# Design review: a nanobody against a Neisseria periplasmic protein

The target is a periplasmic protein from Neisseria, and the sequence used here may be one domain of it.

Target sequence: MKQSALGLLALILSFSAAAQEPAVSLNTEQVEHCRQMLQDTALIEATANVCGGDNEDIKDYAGHLYSLYMAADPQALQCVNYSMAMKKAGKPLPHYGYSPEQDSKQYCAQSRKERHLAQQRAEALVEKELPNIARKVSEESNALYQEHQKQLAQRQNTEPDNWEKPKSSKQILNEMREQLTASRKKAEIARRKIEKQ

The modelled site is mostly helical, with a small contribution from a loop near the N-terminus. The binder is a 121-residue nanobody that, in its starting form, cannot be placed reliably on the target.

Starting nanobody: QVQLVETGGGLVQPGGSLRLSCTASGYTSRYSSDNWVRQAPGKGLEWLSGITGDGILRYYVDSVKGRFTISRDNAKNTLYLQMNSLQPDDTAVYFCARNQRYPNLFGLDYWGQGTQVTVSS

Backbone model:
């Protein structure tokens, strides 16, 4: 089931009902970083959901890239909260996203360079940070596995434990690279097919 | 259609623990994200944590990192938030929310009704 762009926009807008000081205090450099990140994520989303012809392979790659991009940027979560605070305060956000009242063909033609550059910036950061992302995933998986083992021991339960042991950072990294590479290939093939039509 | 139902809220003393659950109807793609958001009395929404549909990437706001753990059980279509070392400032209504399309922390399409967590002596 696919979500419309209206659902995303309506949810974000519904949280701006009361005037309040932003919860996060950012300096000028941090604000500029968050503005760029928010713009780039909106452009990546538009590539998949507005300009990608409702193609599942294009959406798959965009989802992989987006999630890894959010994990790669150490300020990503700070920027999420900044965007929520700005919307709540009724302040404009830098934004290059699609609005449903726009003509999508015109938007996609006009935004093509910016959408491509946003994708390239995200890809570069992800490639640089992928080893760190894999390490963090491995560490969290081990912590969750250990907590699960403690809960089993406390329950006097004889049921089999069906949790797999956590993968190493190297295994996770290799799997992430393979998945990202494969999904990018499929998305490129799909994009070329859409362009021939 | 996705419906989300939270359970597990309640009253707890400072330093205590609670585990919230969110059961979803409907399917999950690996591109969806499930999230916990809270709203303290008289305040706005605060995003706390998110997890991708495949369970691989997990995110936390700094104020809960190390105390809260997000997880999911895809066989039960259930999202969890383990909350440890709770403090009075954690008192809020806790919502689960889902972006059904792909991991996009800005666009939460479906929301549960919320469950009250009260941390008080």
């Amino acid at each position: 089931m696919k979500q419309s762009a209206l659902g995303l926009l309506a949810l974000i807008l519904s949280f701006s009902a009361a005037a309040q000081e932003p919860a996060v205090s950012l300096n000028t450099e941090q604000v500029e970083h968050c503005r760029q990140m928010l713009q780039d994520t909106a452009l990546i989303e538009a590539t998949a959901n507005v300009c990608g012809g409702d193609n599942e392979d294009i959406k798959d790659y965009a989802g992989h890239l987006y999630s890894l991009y959010m994990a790669a940027d150490p300020q990503a979560l700070q920027c999420v909260n900044y965007s929520m605070a700005m919307k709540k305060a009724g302040k404009p956000l830098p934004h290059y996203g699609y609005s449903p009242e726009q003509d999508s063909k015109q938007y996609c033609a006009q935004s093509r360079k910016e959408r491509h550059l946003a994708q390239q910036r995200a890809e570069a950061l992800v490639e640089k940070e992928l080893p760190n992302i894999a390490r963090k995933v491995s560490e969290e998986s081990n912590a969750l596995y250990q907590e699960h083992q403690k809960q089993l021991a406390q329950r006097q339960n004889t049921e089999p434990d069906n949790w797999e042991k956590p993968k190493s950072s190297k295994q996770i990294l290799n799997e992430m690279r393979e998945q990202l590479t494969a999904s990018r290939k499929k998305a490129e093939i799909a994009r070329r097919k859409i362009e021939k039509q | 259609q996705v419906q989300l139902v939270e359970t597990g809220g309640g009253l707890v003393q400072p330093g205590g623990s609670l585990r919230l659950s969110c059961t979803a109807s409907g399917y999950t793609s690996r591109y969806s994200s499930d999230n916990w958001v809270r709203q303290a009395p008289g305040k706005g929404l605060e995003w706390l944590s998110g997890i991708t549909g495949d369970g691989i990437l997990r995110y936390y706001v700094d104020s809960v990192k190390g105390r809260f753990t997000i997880s999911r059980d895809n066989a039960k279509n259930t999202l969890y938030l383990q909350m440890n070392s709770l403090q009075p400032d954690d008192t809020a209504v806790y919502f689960c929310a889902r972006n059904q399309r792909y991991p996009n922390l800005f666009g939460l399409d479906y929301w549960g009704q919320g469950t009250q967590v009260t941390v008080s002596s």

All structures and binding changes here are computational predictions, and none has been checked by experiment. Numbering is sequential along each chain and follows no antibody scheme. Each step makes one mutation in the parent, the best design so far, and only an improvement is carried forward.

## Step 1: R30Y

Were the binder to take on R30Y, the predicted result would be a loss of binding. The mutation trades a positive charge in CDR1 for an aromatic ring. Neither version docks convincingly, so no contact explains the loss.

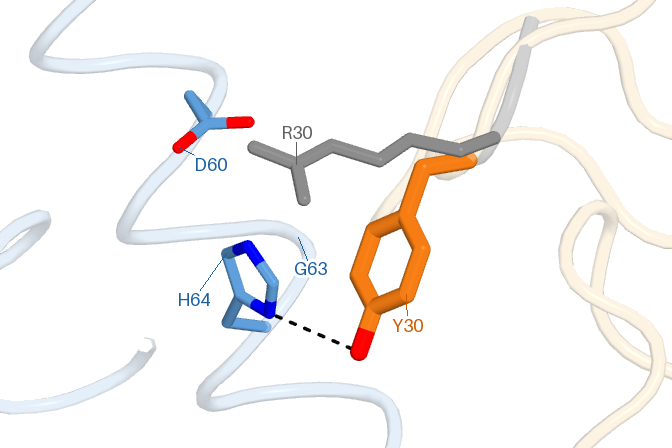
R30Y, with the old side chain in gray, the new one in orange, and target residues D60, G63 and H64 in blue. Each close-up shows one of several predicted models, with close polar atoms joined by dashes; the discussion ignores those that don't recur across predictions.

## Step 2: R58K

The short version for R58K: likely worse binding. Lysine keeps the charge at this CDR2 position but lacks arginine's broad hydrogen-bonding group. With both placements uncertain, the cause stays open.

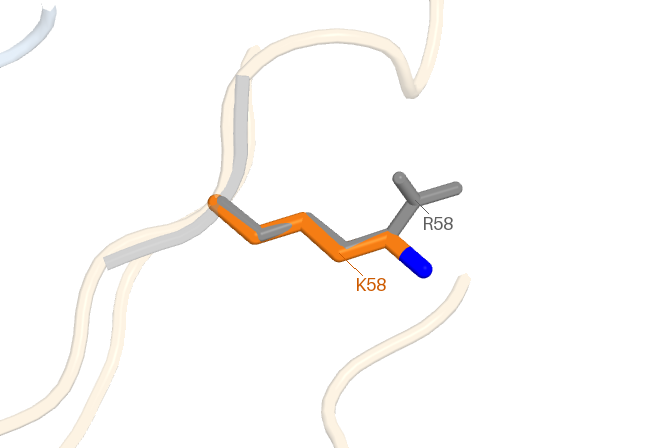
R58K, with the old binder laid onto the new pose and no target residue near enough to draw.

## Step 3: R30H

R30H in CDR1 is predicted to weaken binding. There is no dependable interface to inspect, but two largely neutral rings have now fared worse than arginine, suggesting that its charge or reach matters.

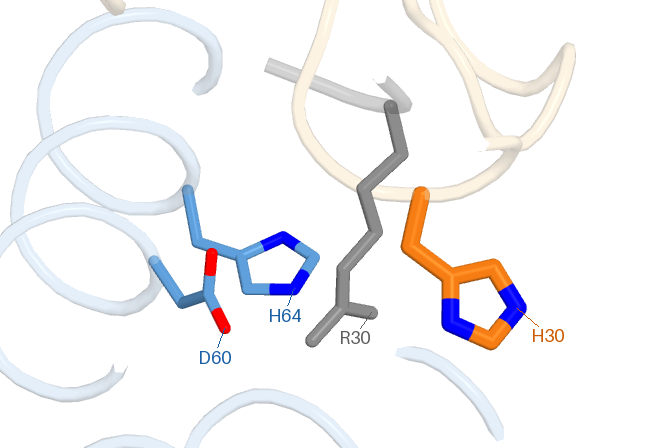
R30H, shown with target residues D60 and H64.

## Step 4: N104E

In the model, N104E makes the binder less sticky toward the target. A neutral amide in CDR3 becomes a longer, negatively charged side chain. Neither can be assigned a partner on the target with confidence.

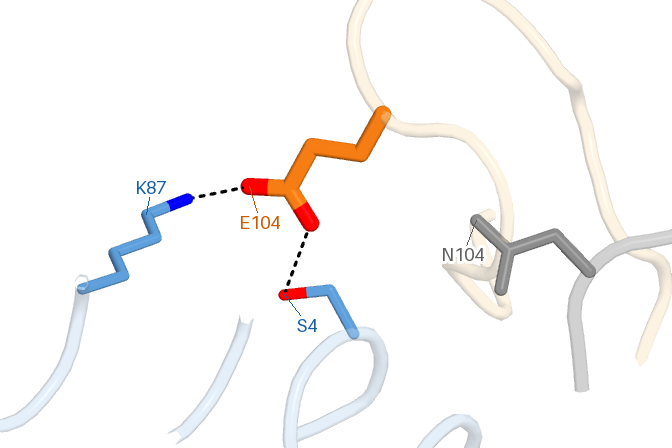
N104E, with the old binder laid onto the new pose, beside target residues S4 and K87.

## Step 5: F106K

In a word, the prediction for F106K is worse. CDR3 gives up a hydrophobic ring for a flexible, positive side chain. Without a trustworthy pose, the effects of losing the ring and adding the charge cannot be separated.

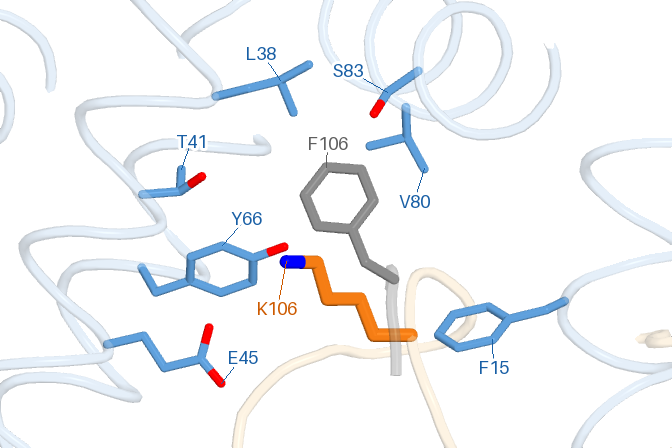
F106K among target residues including L38, Y66, V80 and S83.

## Step 6: Y102D

Y102D comes out as a computed regression from the parent. A short acid offers CDR3 much less packing surface than tyrosine, though the docking is too uncertain to show whether that is the cause.

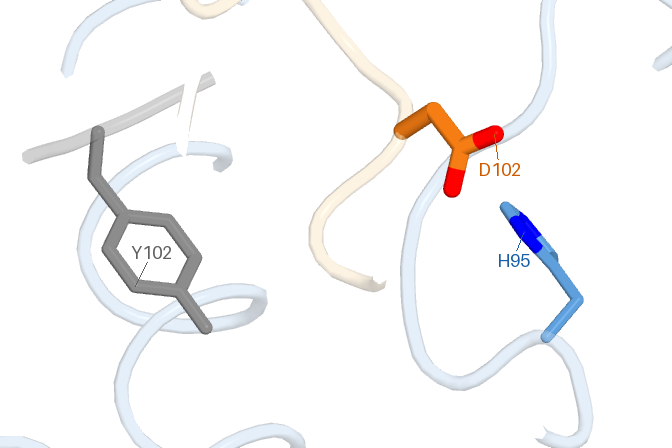
Y102D, with the old binder laid onto the new pose, beside target residue H95.

## Step 7: N104H

With N104H, the binder would be expected to lose binding strength. Both replacements tried at this CDR3 position are larger than asparagine, so size may matter, but neither has a settled pose to support that reading.

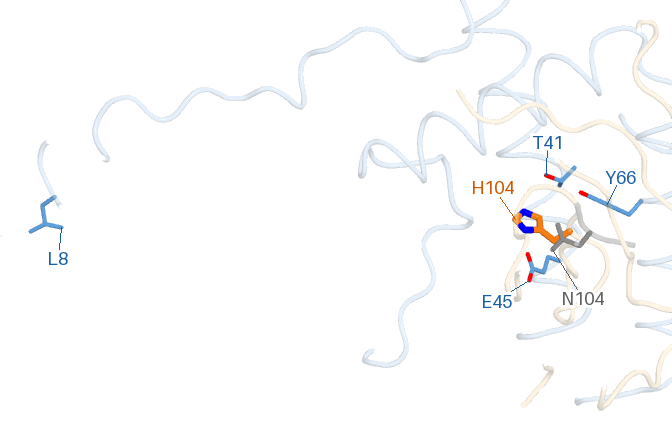
N104H, shown with target residues L8, T41, E45 and Y66.

## Step 8: Y59E

For Y59E, the short answer is weaker predicted binding. An aromatic side chain in CDR2 becomes an acid, and the contacts are unresolved before and after. The starting design remains the parent.

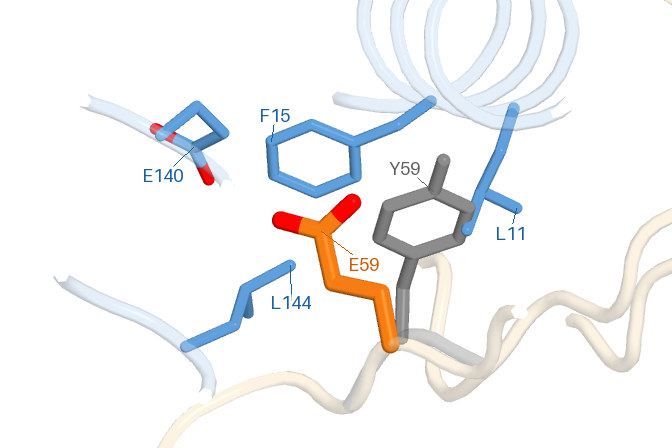
Y59E, with the old binder laid onto the new pose, among target residues L11, F15, E140 and L144.

## Step 9: G107R

G107R in CDR3 greatly strengthens predicted binding. Where the glycine version has no reliable placement, the new arginine forms a salt bridge with target E45. A long, positive side chain reaching this helix-borne acid plausibly anchors the loop, and replacing glycine may also make it less floppy. The G107R design becomes the parent.

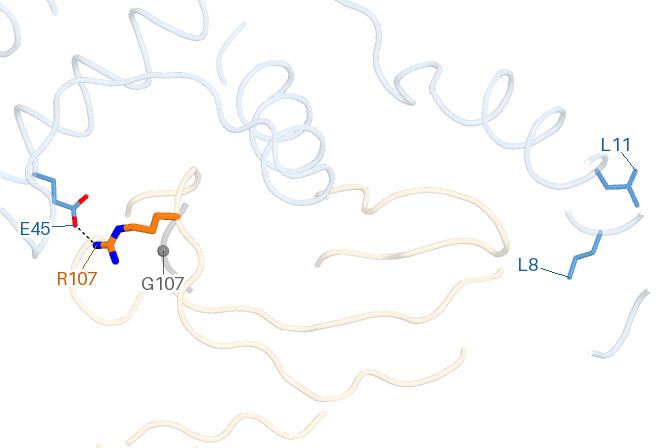
G107R, shown with target residues L8, L11 and E45.

## Step 10: Y31R

Y31R renders the modelled binder far stickier toward the target. The CDR1 tyrosine only rests against target D60, whereas arginine forms salt bridges with target E56 and D60 and lies along target K59. The gain probably comes from matching a positive group to acids one helical turn apart. The parent now carries Y31R+G107R.

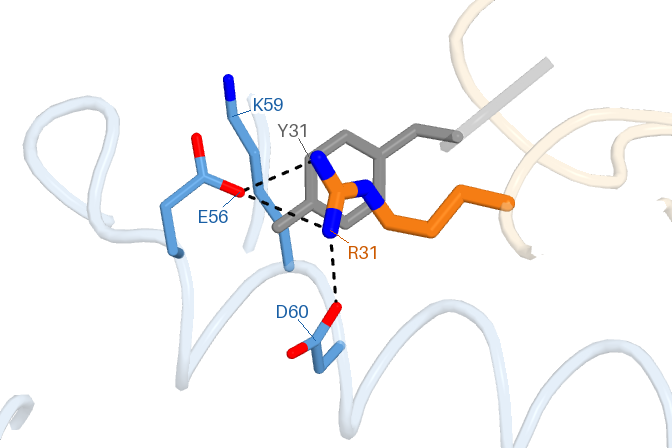
Y31R, shown with target residues E56, K59 and D60.

## Step 11: F106Y

Summed up in a word, the computed outcome of F106Y is worse. In the parent, this CDR3 phenylalanine nestles among target L38, M70, C79, V80 and S83, while its backbone hydrogen-bonds to target K87. Tyrosine keeps only the S83 contact.

Elsewhere, binder V37 comes away from target M84, and binder Y102 loses its packing against target Y66 and its hydrogen bond to the target A62 backbone. The added hydroxyl seems to fit poorly in this mostly nonpolar patch, disturbing the wider interface.

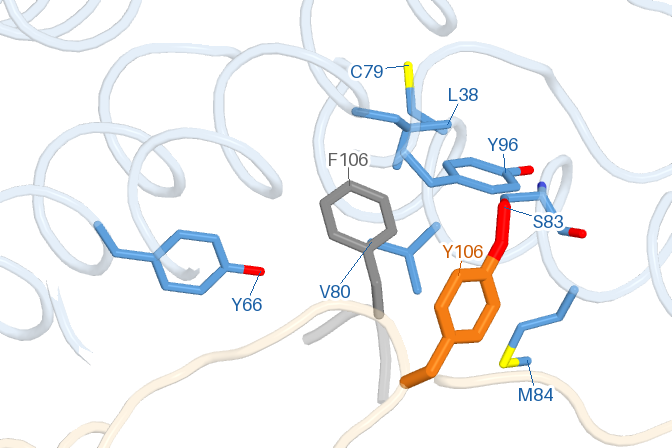
F106Y among target residues including L38, C79, V80, S83 and M84.

## Step 12: L57V

L57V registers as a large predicted regression from the parent. The CDR2 leucine sits against target S67 and L68, and with valine the binder no longer docks reliably. Valine is also hydrophobic, but it is shorter and branches closer to the backbone, so reach and shape probably matter here.

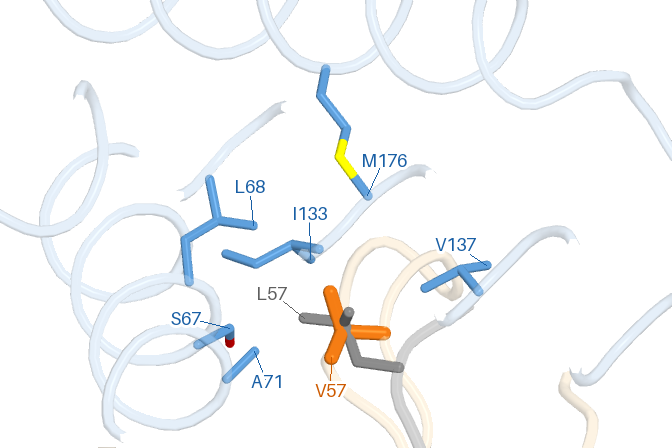
L57V among target residues including S67, L68 and A71.

## Step 13: Y102D

Were the current parent to take on Y102D, predicted binding would fall sharply. The CDR3 tyrosine contacts target E45, A62, G63 and Y66 and hydrogen-bonds to the A62 backbone, while the aspartate variant has no credible placement. The likely cost is losing a ring that covers small helix residues, perhaps compounded by bringing an acid near target E45. The direction agrees with step 6.

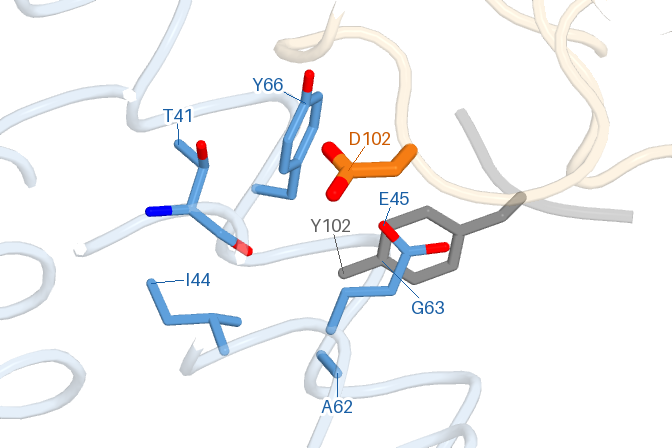
Y102D, with the variant laid onto the earlier design's pose, among target residues including E45, A62, G63 and Y66.

## Step 14: I56M

The short version for I56M: likely much worse binding. The CDR2 isoleucine only grazes target V137 and M176, and methionine settles against M176.

Other changes appear farther away. Binder R31 gains a hydrogen bond and packing with target H64 but loses its E56 salt bridge and K59 contact. Binder R101 pairs with target E56 instead, and binder V37 leaves target M84. The local contact does not explain so large a drop, which may instead reflect this rearrangement.

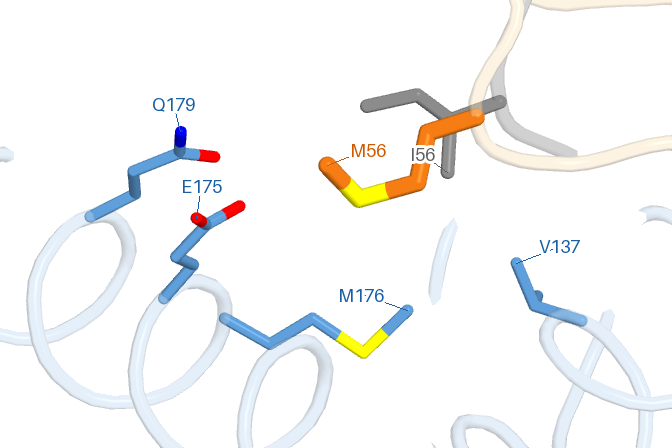
I56M, shown with target residues V137, E175, M176 and Q179.

## Step 15: R107D

R107D in CDR3 is computed to weaken binding severely. Reversing the charge replaces the salt bridge to target E45 with one to target K87, and the binder shifts. Binder W111 gains contact with target M84, but binder L57 loses target L68, and binder Y59 loses target M70 and L77. The charge of binder R31 also ends up close to the like charge of target K59. The new salt bridge apparently cannot make up for the poorer orientation.

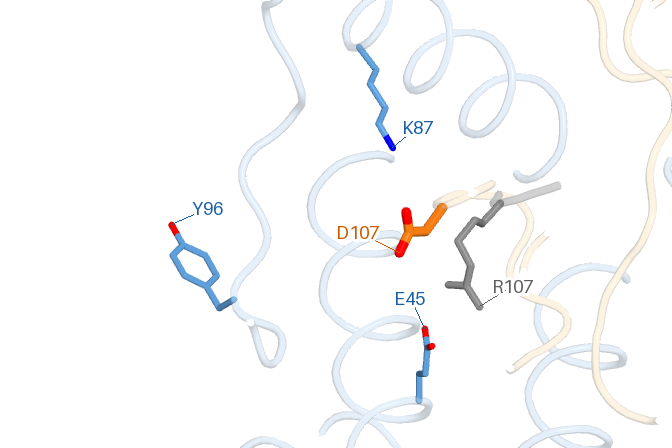
R107D, shown with target residues E45, K87 and Y96.

## Step 16: F106R

As modelled, F106R leaves the binder less sticky. Of the phenylalanine's contacts, arginine retains only target L38, and the backbone hydrogen bond to target K87 disappears.

The pose moves, bringing binder V61 onto target L77 and binder Y102 onto target K59. Meanwhile binder R31 loses target E56 and K59, and binder V37 loses target M84. A long, charged side chain seems ill suited to this largely hydrophobic patch, consistent with F106K in step 5.

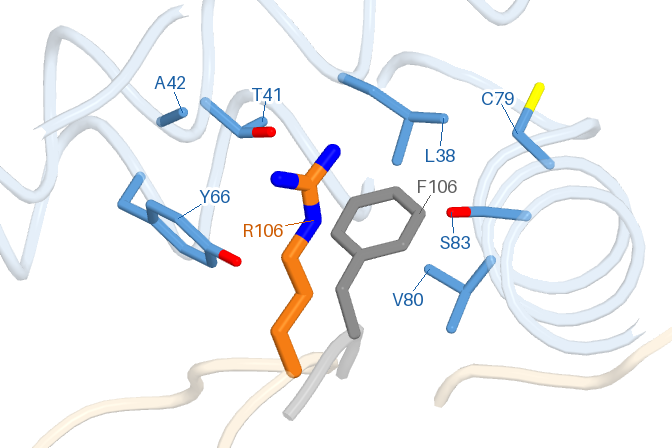
F106R among target residues including L38, C79, V80 and S83.

## Step 17: F106S

In a word, F106S is predicted to be neutral, or close to it. Serine gives up most of the ring's packing but keeps contact with target V80 and the backbone hydrogen bond to target K87. Binder Y102 gains contact with target A48, while binder N104 loses its hydrogen bond to target Y66.

The ring therefore looks dispensable. Serine may be tolerated because it preserves the backbone interaction that tyrosine and arginine both disrupt. With no clear gain, the parent keeps F106.

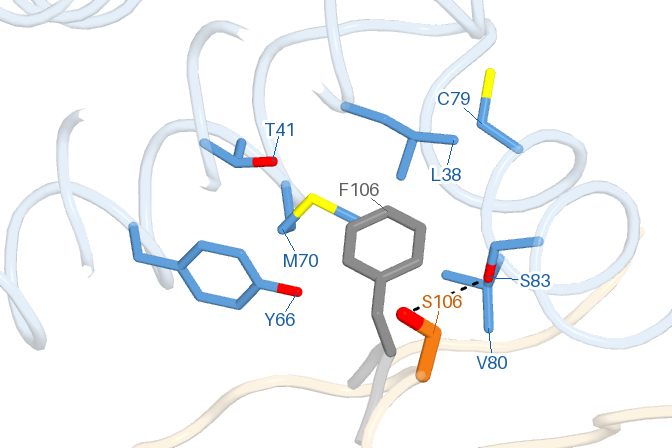
F106S among target residues including L38, Y66, M70 and V80.

## The best design

The best design is Y31R+G107R, with far better predicted binding than the start and a confidently modelled interface.

Final nanobody: QVQLVETGGGLVQPGGSLRLSCTASGYTSRRSSDNWVRQAPGKGLEWLSGITGDGILRYYVDSVKGRFTISRDNAKNTLYLQMNSLQPDDTAVYFCARNQRYPNLFRLDYWGQGTQVTVSS

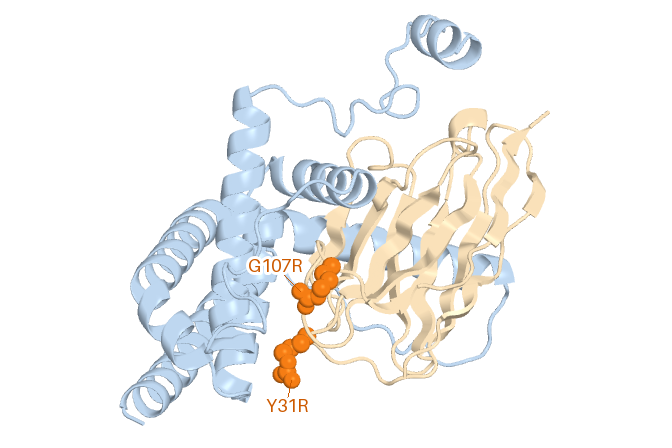
The whole final complex, with the target in pale blue, the binder in pale orange and the side chains changed by Y31R+G107R as orange spheres.

## What this target wants from a binder

The predictions favor long, positive side chains facing the target's acids. Binder R107 pairs with target E45, and binder R31 with target E56 and D60, each giving a large computed gain in its own step. Binder R30 also bridges to target D60 in the final model, which may explain why its replacements fare worse.

They also favor well-fitted packing along the helical surface. Binder Y102 covers target A62, G63 and Y66, binder L57 meets target S67 and L68, and binder Y59 lies against target M70, A71 and L77. This argues for aromatics at binder positions 59 and 102 and leucine's reach at 57. The compact amide of binder N104, hydrogen-bonded to target E45 and Y66, is preferred over glutamate or histidine. Binder P103 and L105 and framework residues V37, L45 and W47 add packing, though none is tested by mutation.

The predictions disfavor acids at binder positions 59, 102, 104 and 107. Position 106 accepts phenylalanine or serine but does worse with tyrosine, lysine or arginine. Even conservative changes in CDR2 call for caution, since R58K lowers predicted binding and both I56M and L57V lower it greatly.